# Side-chain changes in a minibinder against an HTH asnC-type domain-containing protein

The target is an HTH asnC-type domain-containing protein.

Target sequence: MKKEKALDDIDKNIIRILQEDARTSYREIQDSLGISIGTIHNRISKLRDYGIIEGYTLKLNNVKLGYKLTFLIRINCDGKHTEEILNEIKKTPEVCSIFHTTGEQSAALICRFKSSEDVHNFIRELNEKEFITRTNSNMILKEYKNSSFVEM

Starting binder sequence: SELEEAKRNFDRVKKGASPEDEEILEKLKELLKVYQLMAAAGLGSKKIRDTYNQYIEQIMSALSEIEAANQ

Predicted starting complex, target first:
């Protein structure tokens, strides 16, 4: 990797500010870091061009949206059918994350539900799939940390 | 039944619980509801029976941890 692709302290500080609030203005970043608007613009442009900043989206409170129940679900699939099954499962809106993993279990899912009935229906339906041989599900009691990115 | 035992243990632990355990106990109550729904729908397949056993074990284990912490 060339030196020009490595993040310096200015890059990291801009990222930290935007990780807290992506709508932070260039003026606010300037006030915080003591650097010129032009520098901020150029650095953000480079971070986007390199693909470090992939985009902007909303952070939502799932509990206030009614999704009060979170489950970690591990599944064992027939290896020949794993990709097919995971591609089918990812269509379900309540499935927030799917990880194809090494080891005896094929995948790990993070799922969020509104009610115990929704949990029951999903888990039962999952276990009825032909090529899913086993599921292991745990209710998540508390989320101490849940970040989609490495904090700078 | 295992369900009745889980309910009795839940009620006992809730009575002695500290305020900081309240949120966890509400979640365990919801897991107990999932357990009830699954039992009512039938326990025919091995995969469903295995899930049933996982939930009861998790409920009982979590209740035990809360009770131990509260002495």
């Amino acid at each position: 990797m060339k030196k020009e692709k490595a993040l310096d302290d200015i890059d990291k500080n801009i990222i930290r500010i935007l990780q807290e609030d992506a709508r932070t203005s260039y003026r606010e970043i300037q006030d915080s870091l003591g650097i010129s608007i032009g520098t901020i613009h150029n650095r953000i442009s480079k971070l986007r061009d390199y693909g470090i900043i992939e985009g902007y989206t909303l952070k939502l409170n799932n509990v206030k949206l009614g999704y009060k129940l979170t489950f970690l679900i591990r599944i064992n699939c027939d290896g020949k059918h794993t990709e097919e099954i995971l591609n089918e499962i990812k269509k379900t809106p309540e499935v927030c994350s799917i990880f194809h993993t090494t080891g005896e279990q094929s995948a790990a899912l993070i799922c969020r539900f509104k009610s115990s009935e929704d949990v029951h229906n999903f888990i039962r339906e999952l276990n009825e799939k032909e090529f899913i041989t086993r599921t292991n599900s745990n209710m998540i009691l508390k989320e101490y940390k849940n970040s989609s990115f490495v904090e700078m | 039944s295992e369900l009745e035992e889980a309910k009795r243990n839940f009620d006992r632990v809730k009575k002695g619980a500290s305020p900081e355990d309240e949120e966890i106990l509400e979640k365990l109550k919801e897991l107990l509801k999932v357990y009830q729904l699954m039992a009512a729908a039938g326990l025919g397949s091995k995969k469903i029976r295995d899930t049933y056993n996982q939930y009861i074990e998790q409920i009982m284990s979590a209740l035990s941890e809360i009770e131990a912490a509260n002495q």

Every structure here, and every gain, loss or tie, is computed rather than measured.

## Helix 3 and the target's backbone

Q: Were the binder to carry K47R, in helix 3, how would it fare relative to the starting design?

A: Likely on par. The binder's lysine hydrogen-bonds to the target backbone at N127, K129 and I132, and arginine does the same. Contact with target T133 drops out, while binder L28 picks up target L141. Both side chains are long, positive hydrogen-bond donors, so they can serve the same partners. The starting design remains the incumbent, the best so far and the basis for the next step.

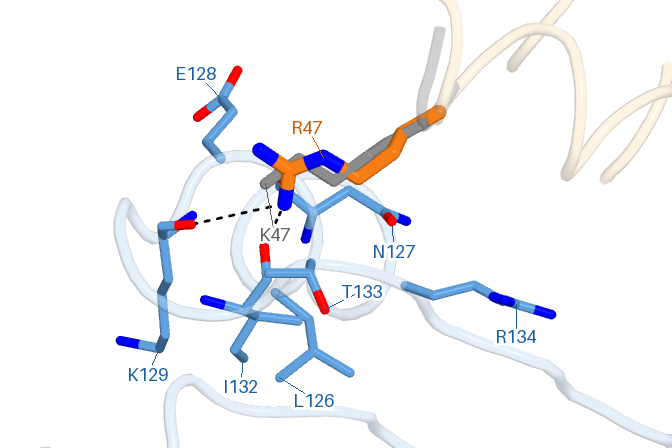
K47R, with the old side chain in gray, the new one in orange and target residues including N127, K129, I132 and T133 in blue. In every panel, a dashed line is a polar contact in that particular model; the discussion ignores those that don't recur across predictions.

Q: Is the Q54R variant, changed further along helix 3, a weaker or stronger partner for the target?

A: Apparently neither, by prediction, so the incumbent stays. Glutamine hydrogen-bonds to the target backbone at T135 and S137 and rests against N136. Arginine keeps only the T135 bond and brings its positive charge near that of target R134. The contacts look poorer and do not explain the tie.

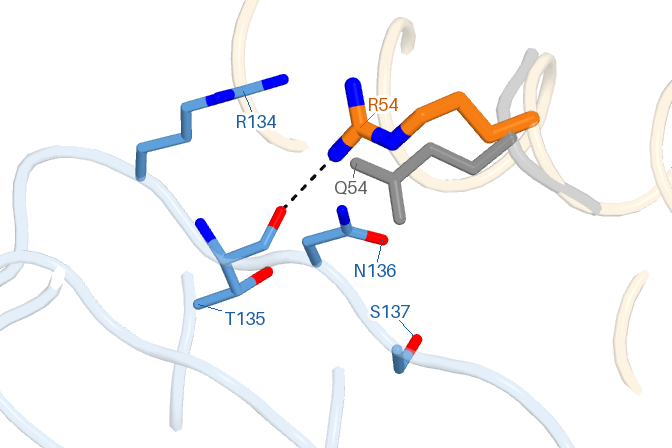
Q54R beside target R134, T135, N136 and S137.

## Along helices 2 and 3

Q: What happens to binding when the binder carries L37T in helix 2?

A: Predicted binding deteriorates, and the change is dropped. Leucine lies across target S116, E117 and H120, whereas threonine reaches only H120. Binder E30 also loses its hydrogen bonds to target S116, and binder K27 shifts its bond from the backbone of target L141 to that of K68. A shorter, more polar side chain probably covers this target helix less well.

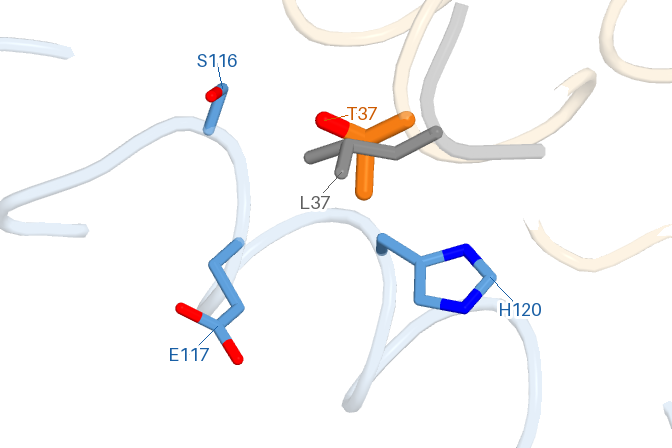
L37T with target S116, E117 and H120.

Q: Is binding worse or better with Q58E in helix 3?

A: Far worse, as modelled, so glutamine stays. It hydrogen-bonds to the backbone of target S137 and leans on N138. Glutamate bonds to N138 instead, and binder Q54 loses its hold on the backbone of target T135. The two side chains have nearly the same shape, which suggests that this strand needs the amide's hydrogen-bond donor, tolerates a negative charge poorly, or both.

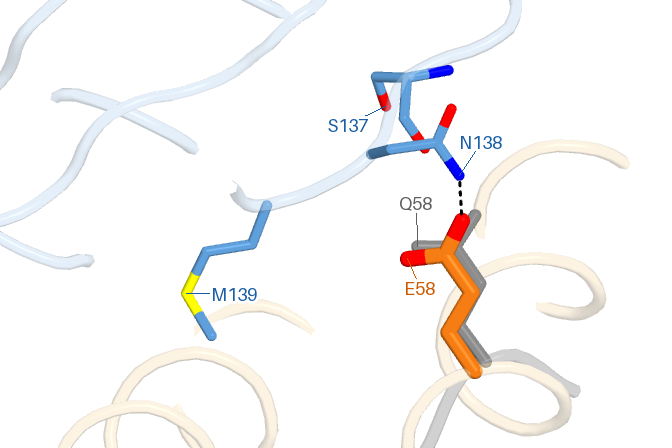
Q58E alongside target S137, N138 and M139.

Q: What is the expected affinity change for V34D in helix 2?

A: A large decrease, and the change is set aside. Valine nestles among target S116, V119 and H120. With aspartate, the binder cannot be placed reliably on the target, so there are no new contacts to compare. A plausible cause is the cost of stripping water from a charged group to seat it where a small hydrophobic one fits.

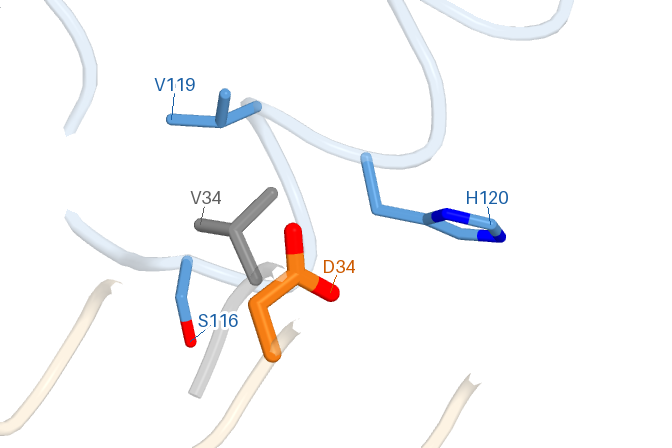
V34D with target S116, V119 and H120.

Q: How would a binder carrying K47L in helix 3 fare against the incumbent?

A: It is predicted to be on par, and lysine is retained. Leucine gives up the hydrogen bonds to the target backbone at N127, K129 and I132, but still touches N127 and T133 and adds R134. Since arginine also ties, the position seems tolerant. The lost bonds may be worth little in competition with water, or nonpolar contact may make up for them.

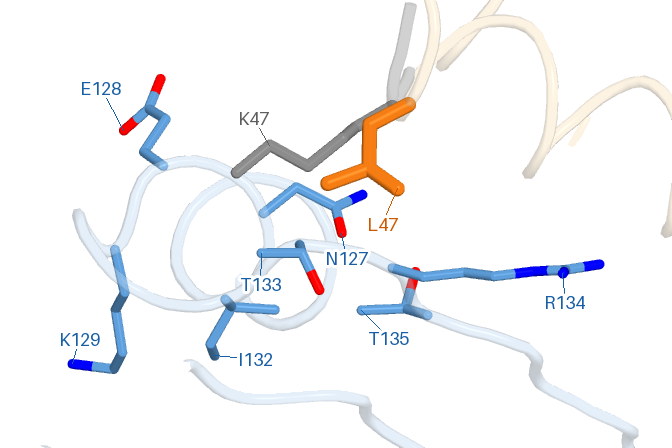
K47L among target residues including N127, T133 and R134.

Q: Does A41S, at the end of helix 2, make the binder a weaker or stronger partner?

A: Much weaker, the prediction indicates, so alanine stays. It only grazes target H120 and R124, yet the serine variant yields no trustworthy bound arrangement. Serine is more polar and less favorable in a helix, but such faint contacts do not explain so large an effect.

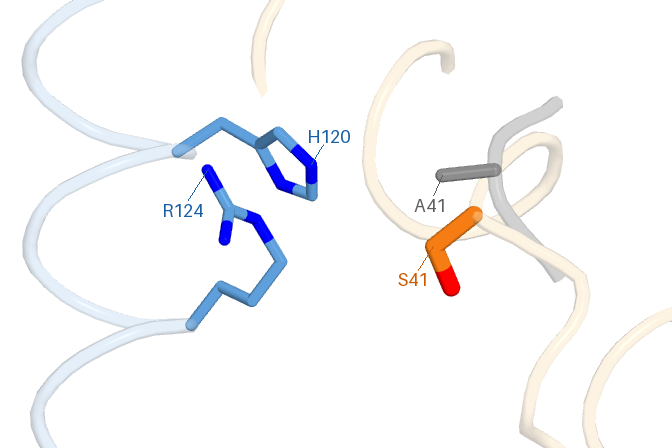
A41S near target H120 and R124.

## Around target I123 and R124

Q: What happens to binding when helix 3 carries Y55F?

A: Predicted binding improves, and this variant becomes the incumbent. Tyrosine sits against target F71 and S137 and hydrogen-bonds to S137. Phenylalanine forgoes that bond, keeps both neighbors and also reaches target I123, while binder I48 gains contact with target N127. The ring's surroundings are largely hydrophobic, so burying the hydroxyl may cost more than its hydrogen bond repays.

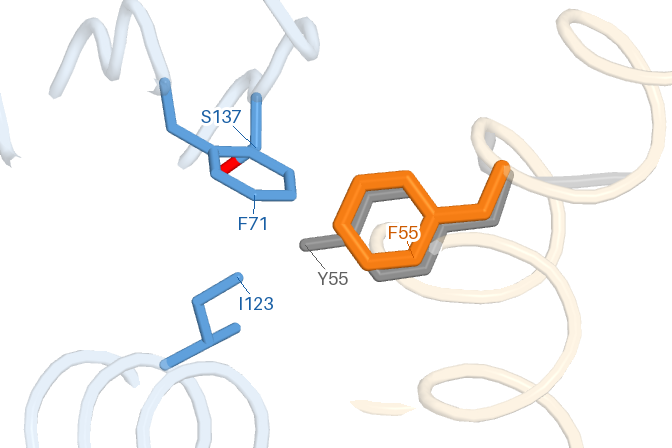
Y55F with target F71, I123 and S137.

Q: Is binding worse or better with G42Y, in the loop between helices 2 and 3?

A: Worse, by prediction, and glycine is kept. Glycine scarcely meets target R124, while tyrosine lies against H120 and R124 and hydrogen-bonds to the latter. In exchange, binder V34 loses target H120, and binder I48 loses target R124 and N127. The bulky ring seems to make its own contacts by displacing more useful ones, and the loop may also need glycine's flexibility.

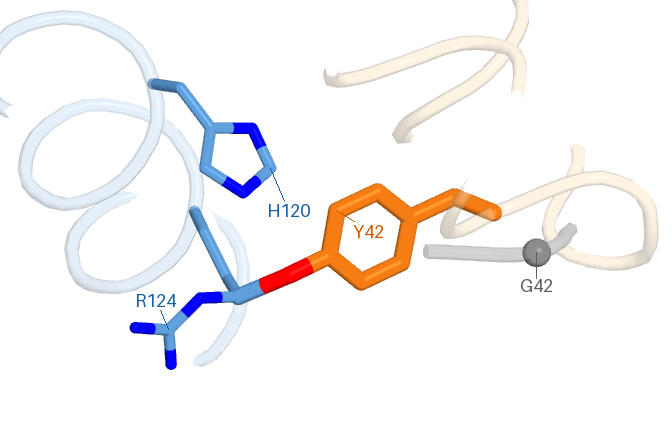
G42Y next to target H120 and R124.

Q: What affinity change is expected from M38F in helix 2?

A: An increase, so M38F joins Y55F in the incumbent. Going into this step, methionine touches only target H120. Phenylalanine spans H120, I123 and R124, and its backbone hydrogen-bonds to R124. A broad, rigid ring probably suits the surface formed by the histidine ring, the isoleucine and the nonpolar stem of the arginine.

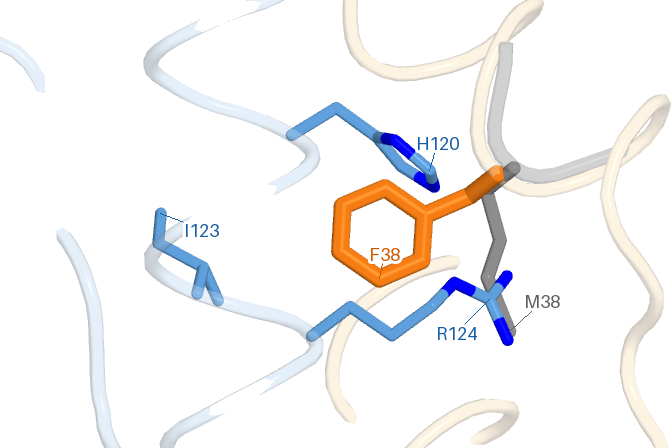
M38F with target H120, I123 and R124.

Q: Were this new incumbent to carry A41S in helix 2, how would it fare?

A: Far worse is again the prediction, and alanine remains. Alanine brushes target H120 and R124, and serine only H120. The backbones of binder F38 and G42 lose their hydrogen bonds to target R124, and binder I48 loses touch with it too. A new bond from binder T51 to target T135 does not compensate. Together, the serine steps suggest that alanine maintains the local shape that lets its neighbors engage the target.

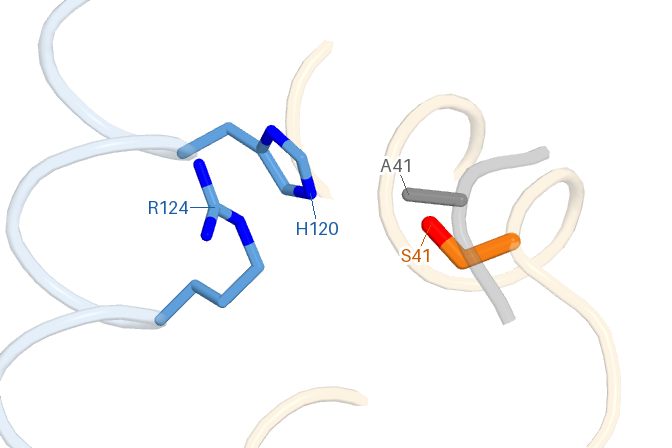
A41S shown with target H120 and R124.

## The length of helix 2

Q: Is the V34L variant a weaker or stronger partner for the target?

A: Much weaker, as computed, so valine stays. Leucine keeps valine's contacts with target S116, V119 and H120 and extends to F71, and binder Q54 gains a bond to the backbone of target S137. However, the backbone bonds from binder F38 and G42 to target R124 disappear. The larger side chain may prop the helix out of position. Taken with V34D, this points to a site selective for both size and hydrophobicity.

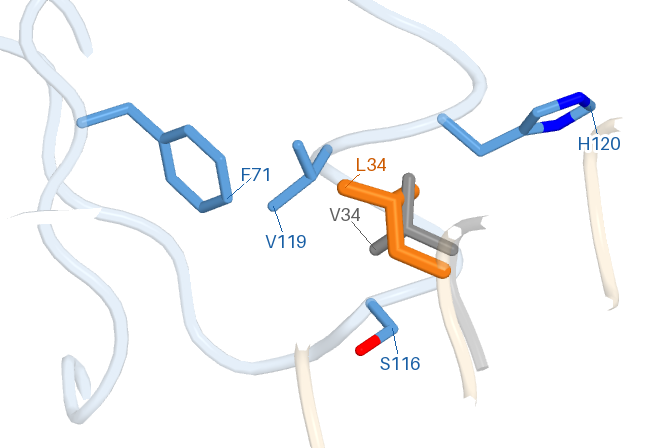
V34L among target F71, S116, V119 and H120.

Q: What happens to binding with E20V, near the start of helix 2?

A: It is predicted to deteriorate, and the change is not kept. Glutamate forms a salt bridge with target K142, whereas valine finds no lasting partner on the target. Binder Q58 gains a hydrogen bond to target N138, but that apparently does not offset the missing charge pair.

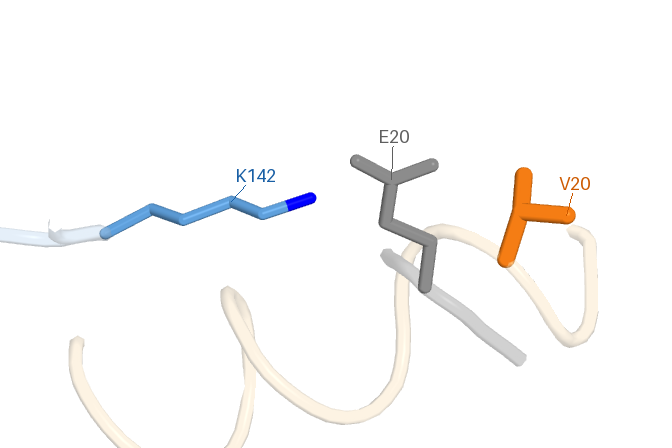
E20V and target K142.

## Near target R124 and N127

Q: Is binding worse or better with I48K in helix 3?

A: Far worse in the prediction, leaving the incumbent in place. Isoleucine rests against target R124 and N127, while lysine makes no stable contact. Binder F38 also parts from target R124, and both it and binder G42 lose their backbone bonds to that residue. Replacing a hydrophobic support with a positive charge probably repels the arginine and unsettles the contacts around it.

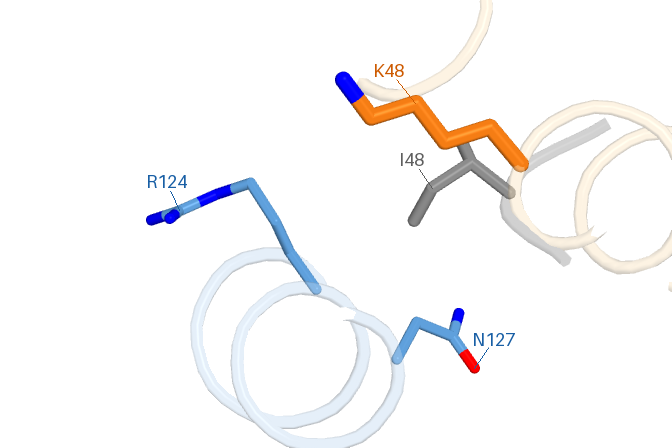
I48K beside target R124 and N127.

Q: What is the expected affinity change for F38Q in helix 2?

A: A decrease, so phenylalanine stays. Glutamine still touches target H120 and hydrogen-bonds to R124, but lacks the ring's close fit against I123 and R124. Binder G42 loses its backbone bond to target R124, and binder I48 loses target N127. New hydrogen bonds, from binder T51 to target T135 and from binder Y52 to target H120, do not rescue it. As phenylalanine also outperforms methionine, broad nonpolar coverage seems to be what counts here.

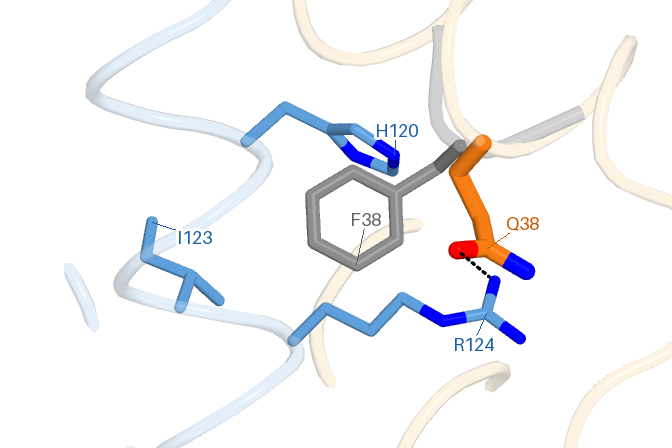
F38Q with target H120, I123 and R124.

Q: With T51I in helix 3, how would the binder fare relative to the incumbent?

A: It is predicted to fare worse, and threonine is kept. Threonine hydrogen-bonds to target N127, and isoleucine trades that bond for contact with I123, N127 and T135. Binder Q54 gains contact with target N136 and a bond to the backbone of S137, but binder I48 loses target N127. A small polar side chain may suit the asparagine better while leaving room for binder I48.

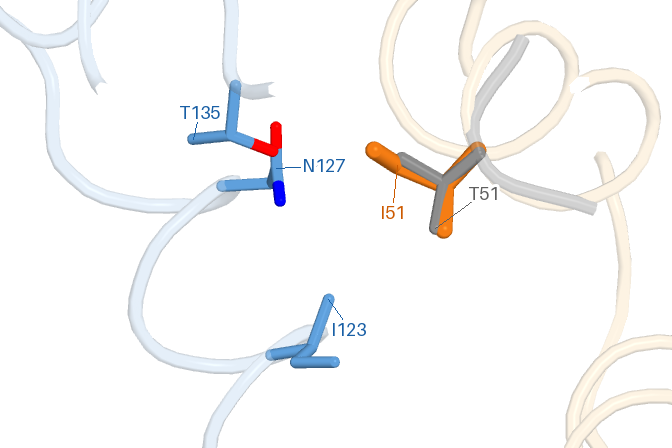
T51I among target I123, N127 and T135.

## The whole interface

The best design carries Y55F and M38F. It is predicted to bind far better than the starting design, and its interface is modelled with confidence.

Final binder sequence: SELEEAKRNFDRVKKGASPEDEEILEKLKELLKVYQLFAAAGLGSKKIRDTYNQFIEQIMSALSEIEAANQ

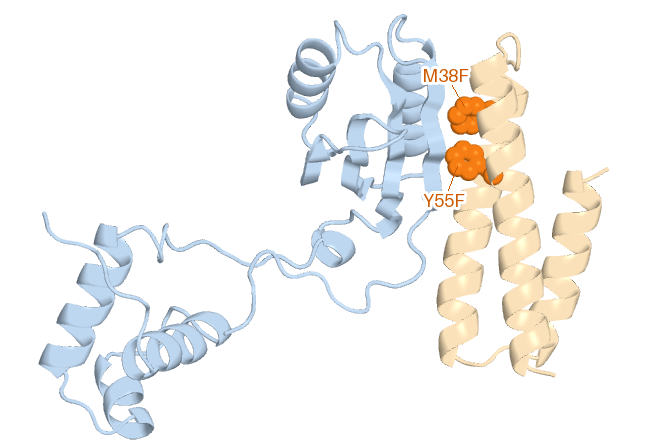
The final complex, with the target in pale blue, the binder in pale orange and the side chains that differ from the start as orange spheres.

The predictions favor a closely fitted hydrophobic center, with phenylalanine at binder positions 38 and 55, valine at 34 and leucine at 37. These cover target F71 and the helix running from S116 to R124. Nearby, they favor a small A41, a flexible G42 and a hydrophobic I48 on the binder, which appear to keep target R124 engaged. Binder I24, K27, L28, E30 and L31 extend the interface, though their preferences are untested.

Around that center, the predictions favor specific polar partners: an acidic binder E20 for target K142, the hydroxyl of binder T51 for target N127, and the amide of binder Q58 for the target backbone at S137. There is more freedom at binder position 47, which accepts arginine or leucine, and at 54, which accepts arginine.

The binder changes to avoid most, on these predictions, are negative charge at 34 or 58, positive charge at 48, extra bulk at 34 and serine at 41. Added contact alone is a poor guide, since G42Y, V34L and T51I each touch more of the target, yet each disturbs neighboring contacts and lowers predicted binding.